An arginine projects from a helix of the target, the Required for excision 1-B domain-containing protein, with a phenylalanine, a valine and a histidine nearby. The rest of the site is largely helical too, mixing glutamines with leucines and alanines. The binder is a nanobody of 113 residues, numbered sequentially along its chain, as is the target.

The target sequence: MTGEAVRELLQRLRALQSERVETYRLFEEGHRAYLSSAPRYDFPRYRQLVHEVTVAFSGISREVLDIAGRLRDELGRPDLAQHLARLQEREQEKLQLTAQLQLARQQAQEQPEVDTHQQEVQELKHK

The starting nanobody: DVQLQASGGGSVQAGGSLRLSCVASQNISSFDELGWYRQVPGSQRERVALILQTIPVYAGSVEGRFTISRDNAKNSIYLQMNNLKPEDSAVYYCRAVDDNDYWGQGTQVTVSS

Co-folded model of the target and the binder:
Amino acid sequence: MTGEAVRELLQRLRALQSERVETYRLFEEGHRAYLSSAPRYDFPRYRQLVHEVTVAFSGISREVLDIAGRLRDELGRPDLAQHLARLQEREQEKLQLTAQLQLARQQAQEQPEVDTHQQEVQELKHK
Amino acid sequence: DVQLQASGGGSVQAGGSLRLSCVASQNISSFDELGWYRQVPGSQRERVALILQTIPVYAGSVEGRFTISRDNAKNSIYLQMNNLKPEDSAVYYCRAVDDNDYWGQGTQVTVSS
């Protein structure tokens, strides 16, 4: 019984992580479309893309935290809940780095004469 | 109409630190962009550090040295500036964007060698 409940929560976690992957794909596609609109970069459109992506990730994160709470409080698995907390920290870092890289690429395209923008892009890609 | 009041500027030697504050006249939780821009006379304003929704992003020249943060309870945005360099000298403006675009009046930062 307890093992079945844990398995169900982990299956839901896998589905939520698949939603993250799809959300990142849409984020990159939207950013690529934004960059392709040169020379008329519409930063408000980029802001809207970030808004939509953030809403999606916030919903996913809420569900992951609910799963972690149930693992800890209802199923006696604080070890699994701790792993999910670390996952959430890494996902927050990944989102920030993704947005940072996207803005660095925009700067490099807007100001190709400023060589440090391209250097920043290369540095962020290795993170 | 939203008013933004920036403060915390001043003079500091290279390597020093300053903390800028910007207080909004209303709740800031709904803005699409909150952040800091800077301008040297004769140049366009440049992005320094922004919070896009919940995601902080930085200009490459300040990444690792500056940290943007917000306190929604105090309707405030902060910029912690560490390891300041003479090229960081500028007037710093806070900005908030929703359907409208609001700017603070700026605060001068001067970094001497």

Every structure here is computed, and every outcome is inferred from a prediction rather than measured.

At the start, that arginine, target Arg47, forms a salt bridge with binder Glu33 in CDR1 and lies against binder Asp32 and, from CDR3, Val97. The binder's CDR2 runs from target Phe43 and His51 across to Gln96, Gln100 and Leu103. The binder has its own Arg47, in the framework, which rests on target Phe43 and pairs with Glu110. Each mutant is made from the working design, the best so far, and compared with it.

The D32Y, I55V, Y58E mutant is predicted to underperform the starting design by a wide margin, with no reliable placement on the target. Binder Asp32 lay against target Arg47, Ile55 against Leu95 and Gln96, and the Tyr58 backbone bonded to Gln100. Valine offers less hydrophobic surface than isoleucine, but any of these edits could be responsible.

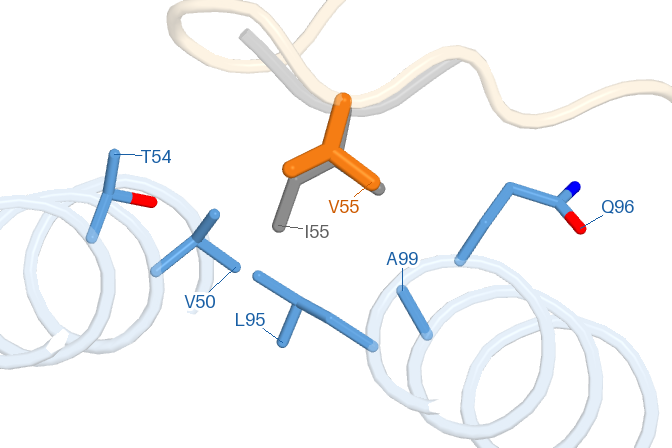
I55V laid onto the earlier pose near target Leu95 and Gln96, with the old side chain gray, the new one orange and target residues blue. Throughout, dashed lines are the polar contacts of just the one model drawn; a bond that most other predictions lack is treated as absent in the text.

With L50H and P56M, the modelled grip loosens drastically and no convincing pose emerges. Both edits are in CDR2, where Leu50 covered target Phe43 and Pro56 met Gln96. Histidine may be too polar for the phenyl ring, or the loop may miss proline's rigidity.

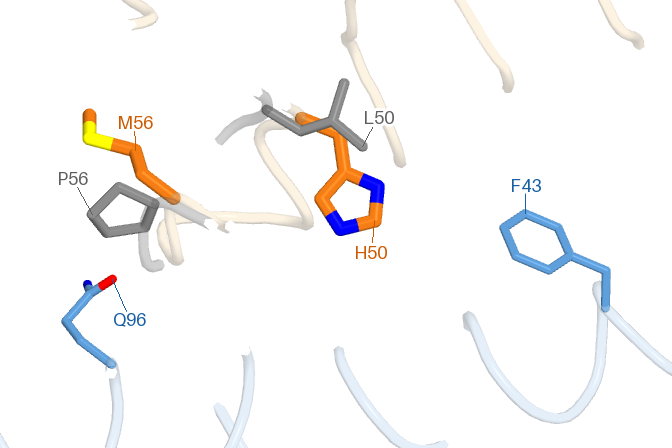
L50H and P56M with target Phe43 and Gln96.

According to the prediction, the E33D, I55T mutant binds far worse than the starting design, and its position is uncertain. Aspartate keeps the charge of Glu33 but is a carbon shorter, perhaps too short to reach target Arg47. Threonine, meanwhile, brings a hydroxyl to where Ile55 met the nonpolar target Leu95.

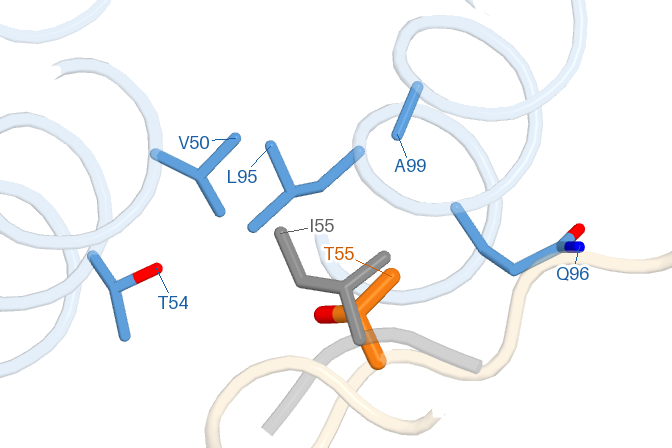
I55T laid onto the earlier pose, among target Val50, Thr54, Leu95, Gln96 and Ala99.

The Q53D, P56F, V57L mutant may well bind more tightly, the computation suggests, and becomes the working design. Asp53 keeps the glutamine's hydrogen bond to target His51 and its packing on His51 and Thr54; a carboxylate is a natural partner for histidine. Phe56 retains the backbone bond to Gln96 without proline's packing there, and Leu57 covers Ala99 and Leu103 but leaves Gln100. Elsewhere, binder Arg47 gains a bond to target Gln106 and Ile55 reaches Val50. The loop seems to sit differently, though no single edit can take the credit.

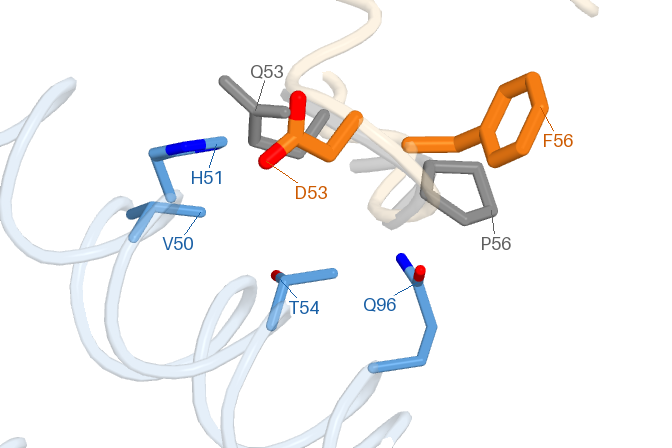
Q53D and P56F with target Val50, His51, Thr54 and Gln96.

I55S with Y58F falls far below the new working design in the prediction, losing any dependable pose. Tyr58 bonded to target Gln100 through its backbone, which phenylalanine could also do. I would suspect Ser55 first, since it is too small and polar to replace isoleucine against target Val50, Leu95 and Gln96.

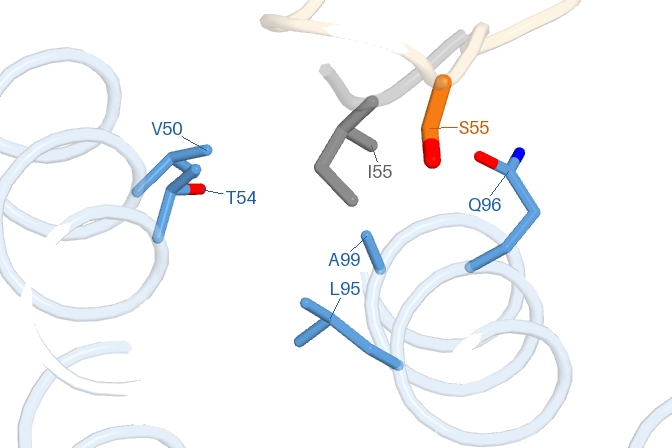
I55S laid onto the earlier pose near target Val50, Leu95 and Gln96.

The expected hold of the D53K, F56I, L57V mutant is much weaker, and it finds no settled position. Lysine puts a long, positive side chain where aspartate bonded to target His51. Isoleucine replaces the residue whose backbone met Gln96, and Val57 restores the starting residue over Ala99 and Leu103. The charge reversal is a plausible culprit, though it is not tested alone.

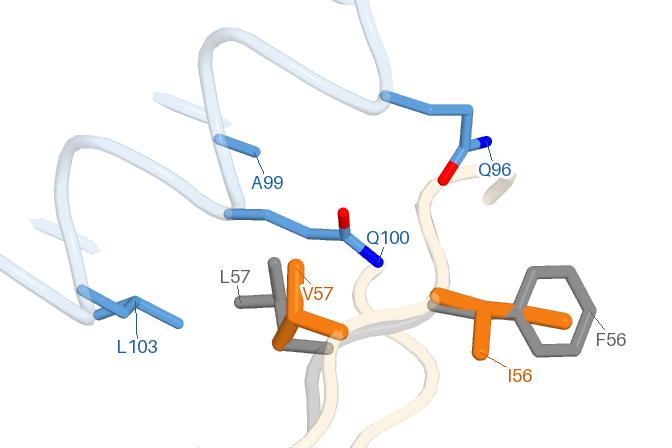
F56I and L57V with target Gln96, Ala99, Gln100 and Leu103.

The T54I, L57R, Y58V mutant is predicted to bind far worse than the working design, although it does dock. Binder Ile54 still lies on target Thr54 and adds a backbone bond to Gln96. Arg57 leaves Ala99 to lie along Leu103 and Ala104, bonding to Gln107 and pairing with Glu120. But Val58 merely grazes Glu120, without the backbone bond to Gln100. Binder Arg47 and Leu50 both come off target Phe43, and the former also loses Gln106. The new polar contacts apparently do not repay those losses.

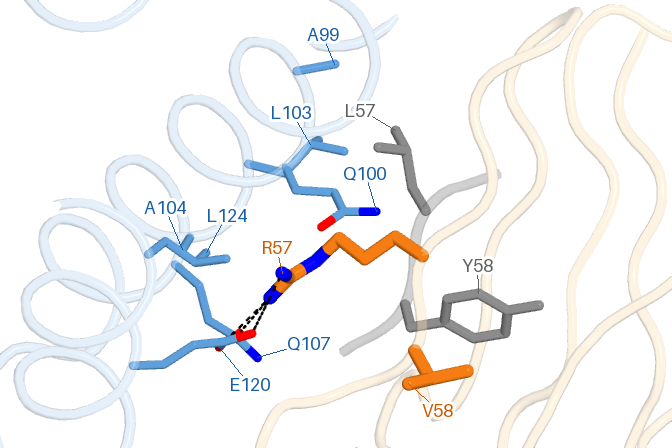
L57R and Y58V with target Ala99, Gln100, Leu103, Ala104, Gln107 and Glu120.

On the computed evidence, E33A with F56Q may well bind much less tightly, and the pose is unresolved. Alanine cannot form the salt bridge that Glu33 made with target Arg47. Glutamine could in principle keep the Phe56 backbone bond to Gln96, so the missing charge is the simpler explanation.

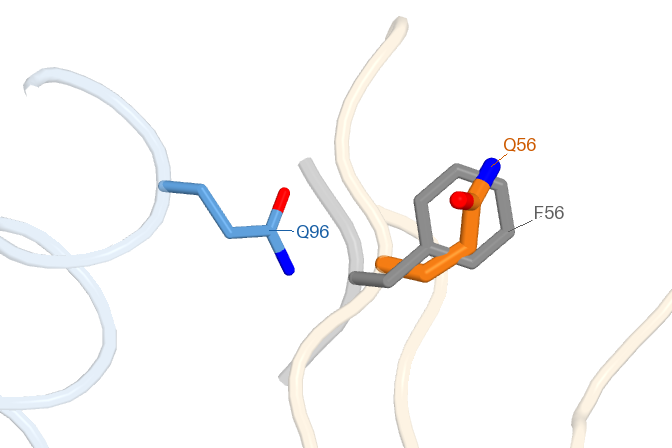
F56Q beside target Gln96.

The F56Y, V97P mutant is modelled as far inferior, with no trustworthy docking. Tyrosine adds only a hydroxyl to the residue whose backbone meets target Gln96. Proline replaces the valine that lay against target Arg47 and constrains the CDR3 backbone, which looks the greater disturbance.

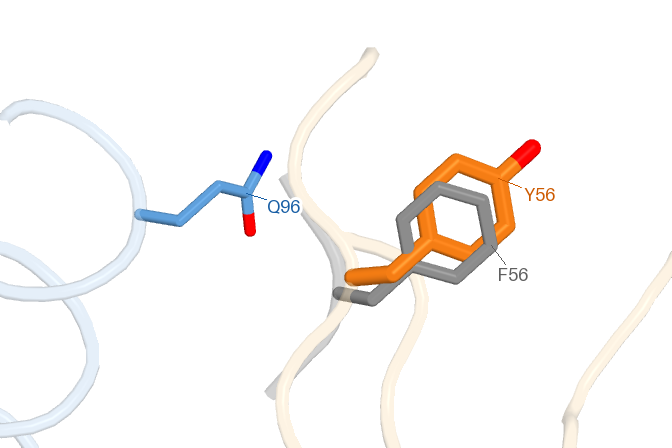
F56Y beside target Gln96.

With E33T and L50Q, the predicted grip slackens sharply and the binder cannot be placed with confidence. Threonine gives up the charge facing target Arg47, while glutamine puts an amide where leucine covered Phe43. Either could be costly, and this is the second polar replacement of Leu50 to appear in a mutant with no clear pose.

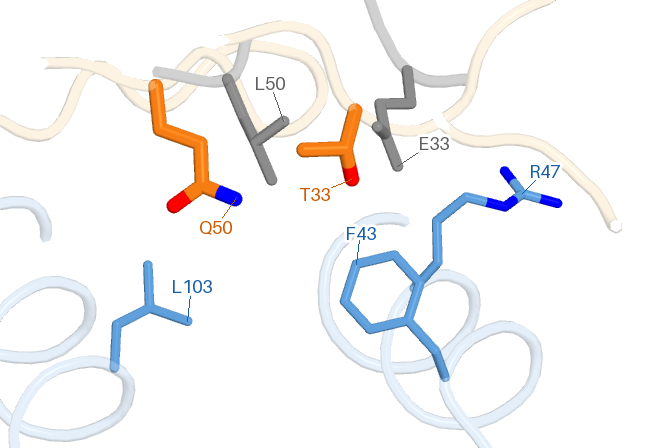
E33T and L50Q with target Phe43, Arg47 and Leu103.

The prediction has the D32Q, Y58V mutant binding better, and both edits are carried into the working design. Where Asp32 packed only on target Arg47, the longer Gln32 also reaches His51 and hydrogen bonds to Gln48. Val58 keeps the backbone bond to Gln100, which evidently needs no aromatic ring. Binder Asp53 gains a bond to target Thr54, and Ile55 shifts off Val50 toward Thr54 and Ala99. The binder's own Thr54 loses its packing on target Thr54, and its Arg47 lets go of Gln106. Val58 also appeared in the much poorer mutant carrying Arg57, so that outcome did not condemn all its edits.

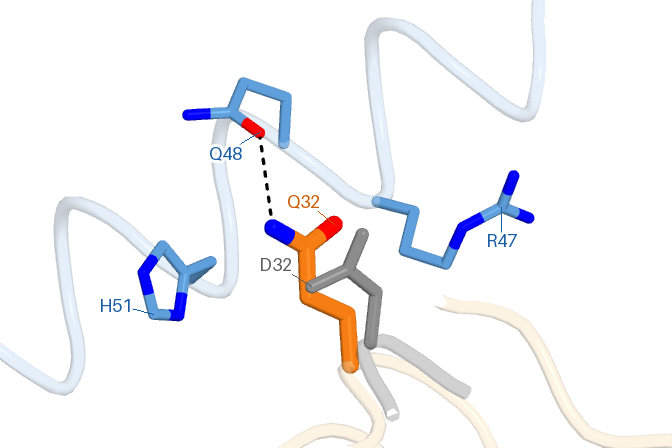
D32Q with target Arg47, Gln48 and His51.

L52H with L57S is likely, by the computation, to bind far less tightly, and gives no credible pose. Leu52 lay on target Arg47 and Val50, and Leu57 on Ala99, Gln100 and Leu103. Both edits make a hydrophobic CDR2 contact polar, probably a poor trade against these patches.

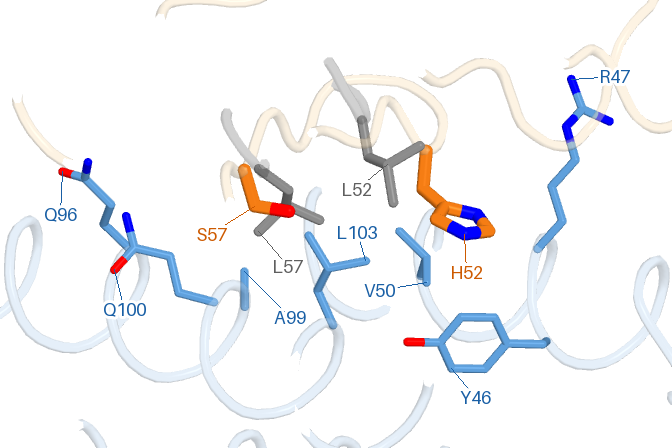
L52H and L57S with target Arg47, Val50, Ala99, Gln100 and Leu103.

The F56I, V58Y mutant is predicted to trail the working design, though it stays docked. Both new residues keep their backbone bonds, to target Gln96 and Gln100 respectively. The losses lie elsewhere: the Asp53 bond and Ile55 packing at target Thr54, and the bond from the binder's Gly60 backbone to Gln107. These side chains may therefore matter through how they seat the loop.

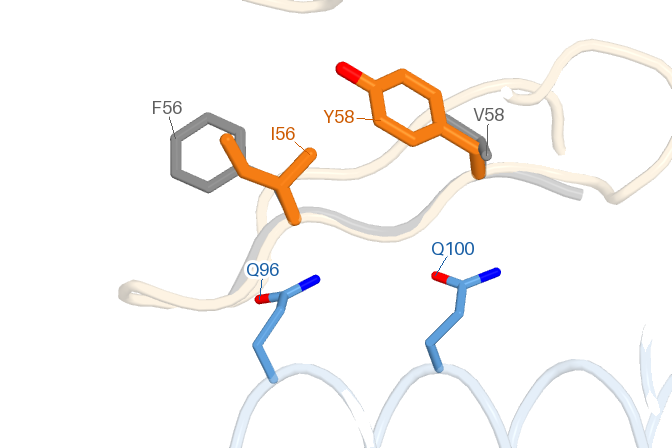
F56I and V58Y with target Gln96 and Gln100.

For E33Y with I55F, the computed grip is far looser and no firm pose remains. Tyrosine removes the salt bridge to target Arg47. Phenylalanine is hydrophobic, but may be too bulky for the space Ile55 filled between target Thr54, Leu95 and Ala99.

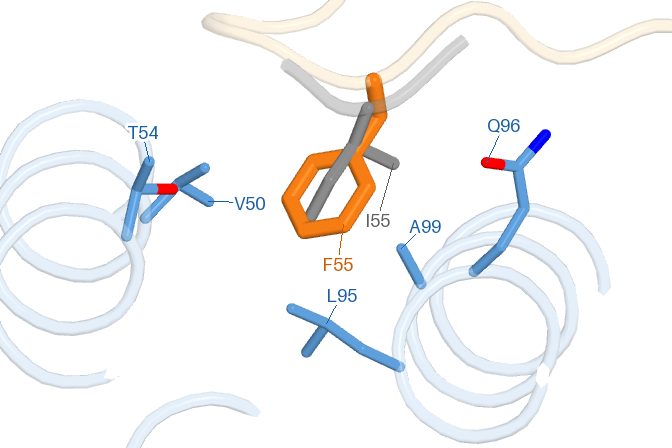
I55F among target Val50, Thr54, Leu95, Gln96 and Ala99.

According to the model, the D53W, F56W mutant binds worse than the working design. Trp53 lies on target Val50 and His51 but forfeits the aspartate's hydrogen bonds to His51 and Thr54. Trp56 keeps the backbone bond to Gln96 and adds packing there, and binder Glu63 gains a salt bridge to Lys127. However, Gln32 comes off target Arg47 and His51, and Gly60 loses Gln107. Extra bulk seems a poor substitute for those contacts.

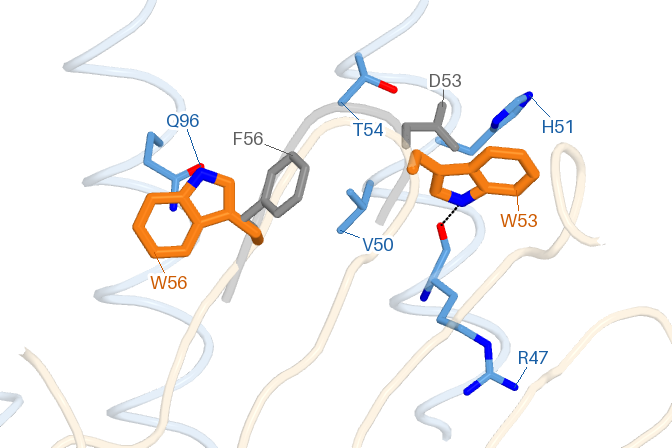
D53W and F56W with target Arg47, Val50, His51, Thr54 and Gln96.

L57P with A59P may well bind much more weakly, the prediction indicates, leaving the pose in doubt. Leu57 covered target Ala99, Gln100 and Leu103, while Ala59 only brushed Leu103 and Gln107. Prolines on either side of Val58 could distort a stretch that binds through its backbone, besides removing the leucine's packing.

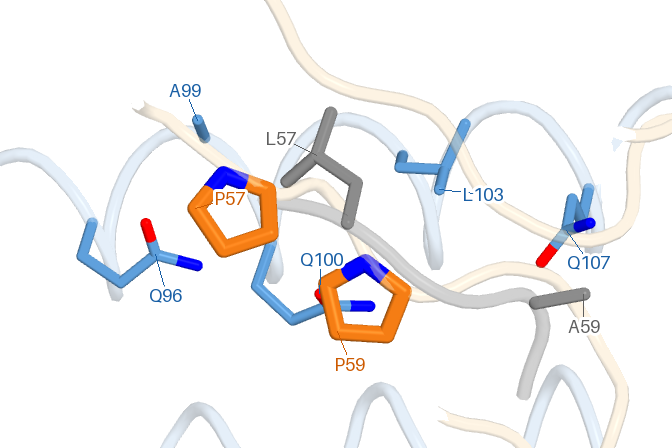
L57P and A59P laid onto the earlier pose near target Ala99, Gln100, Leu103 and Gln107.

The E33N, L52M, T54S mutant is expected to underperform badly, and has no well-defined placement. Methionine is a fairly mild replacement for leucine against target Arg47 and Val50, and binder Thr54 had only glancing contact with target Thr54 and Gln96. Suspicion falls on the neutral Asn33, which cannot form the salt bridge to target Arg47.

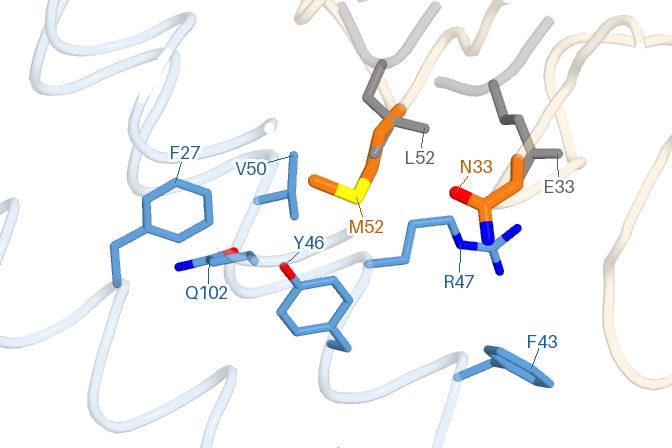
E33N and L52M with target Phe43, Tyr46, Arg47 and Val50.

With L52I and I55L, the predicted grip tightens, and both edits enter the working design. Ile52 packs on target Arg47 and Val50 as leucine did. Leu55 keeps target Thr54 and Leu95 and trades Ala99 for Gln96. Binder Glu63 now lies on Gln100, while Gln32 loses its packing on target Arg47 and His51 and Leu57 leaves Leu103. The contacts do not really explain the gain; moving the branch point of two hydrophobic side chains may simply improve the fit.

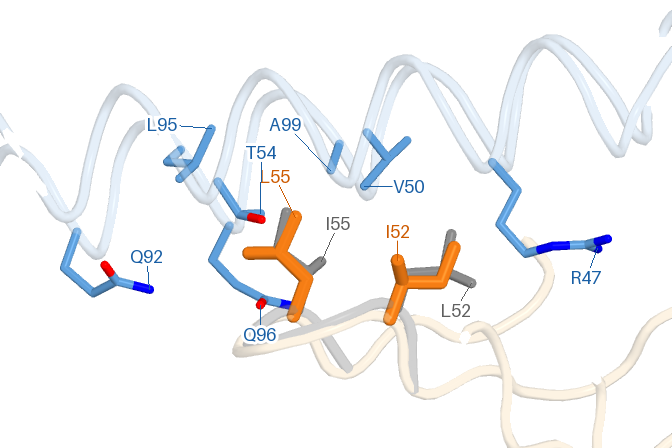
L52I and I55L with target Arg47, Val50, Thr54, Leu95, Gln96 and Ala99.

This mutant is the best of the run, with a confidently modelled interface and predicted binding far better than the start. It carries D32Q, L52I, Q53D, I55L, P56F, V57L and Y58V.

The final sequence: DVQLQASGGGSVQAGGSLRLSCVASQNISSFQELGWYRQVPGSQRERVALIIDTLFLVAGSVEGRFTISRDNAKNSIYLQMNNLKPEDSAVYYCRAVDDNDYWGQGTQVTVSS

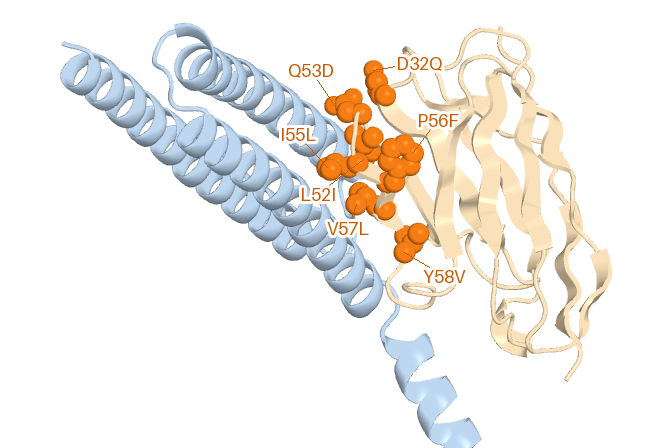
The final complex, target pale blue and binder pale orange, with side chains that differ from the start as orange spheres.

What the predictions favor against this target is a glutamate at binder position 33 paired with target Arg47, with Val97 alongside. Every mutant that replaces that glutamate loses its pose, although each carries other edits too. CDR2 does best with medium-sized aliphatic side chains: Leu50 on target Phe43 and Leu103, Ile52 on Arg47 and Val50, Leu55 on Thr54, Leu95 and Gln96, and Leu57 on Ala99 and Gln100. Position 53 suits a small hydrogen-bonding residue, here aspartate, facing target His51 and Thr54.

Binder Phe56, Val58, Gly60 and Ser61 offer their backbone to target Gln96, Gln100 and Gln107, so side chains there probably need to preserve the shape of that stretch. In the framework, binder Arg47 holds target Tyr34, Phe43 and Glu110. Gln32 arrives with a predicted gain, but its packing does not persist, so its role is less certain. Since no edit is tested alone, the cautions are inferences: the predictions disfavor polar residues at binder positions 50, 52, 55 and 57, a smaller or aromatic residue at 55, lysine or tryptophan at 53, and new prolines at 57, 59 or 97.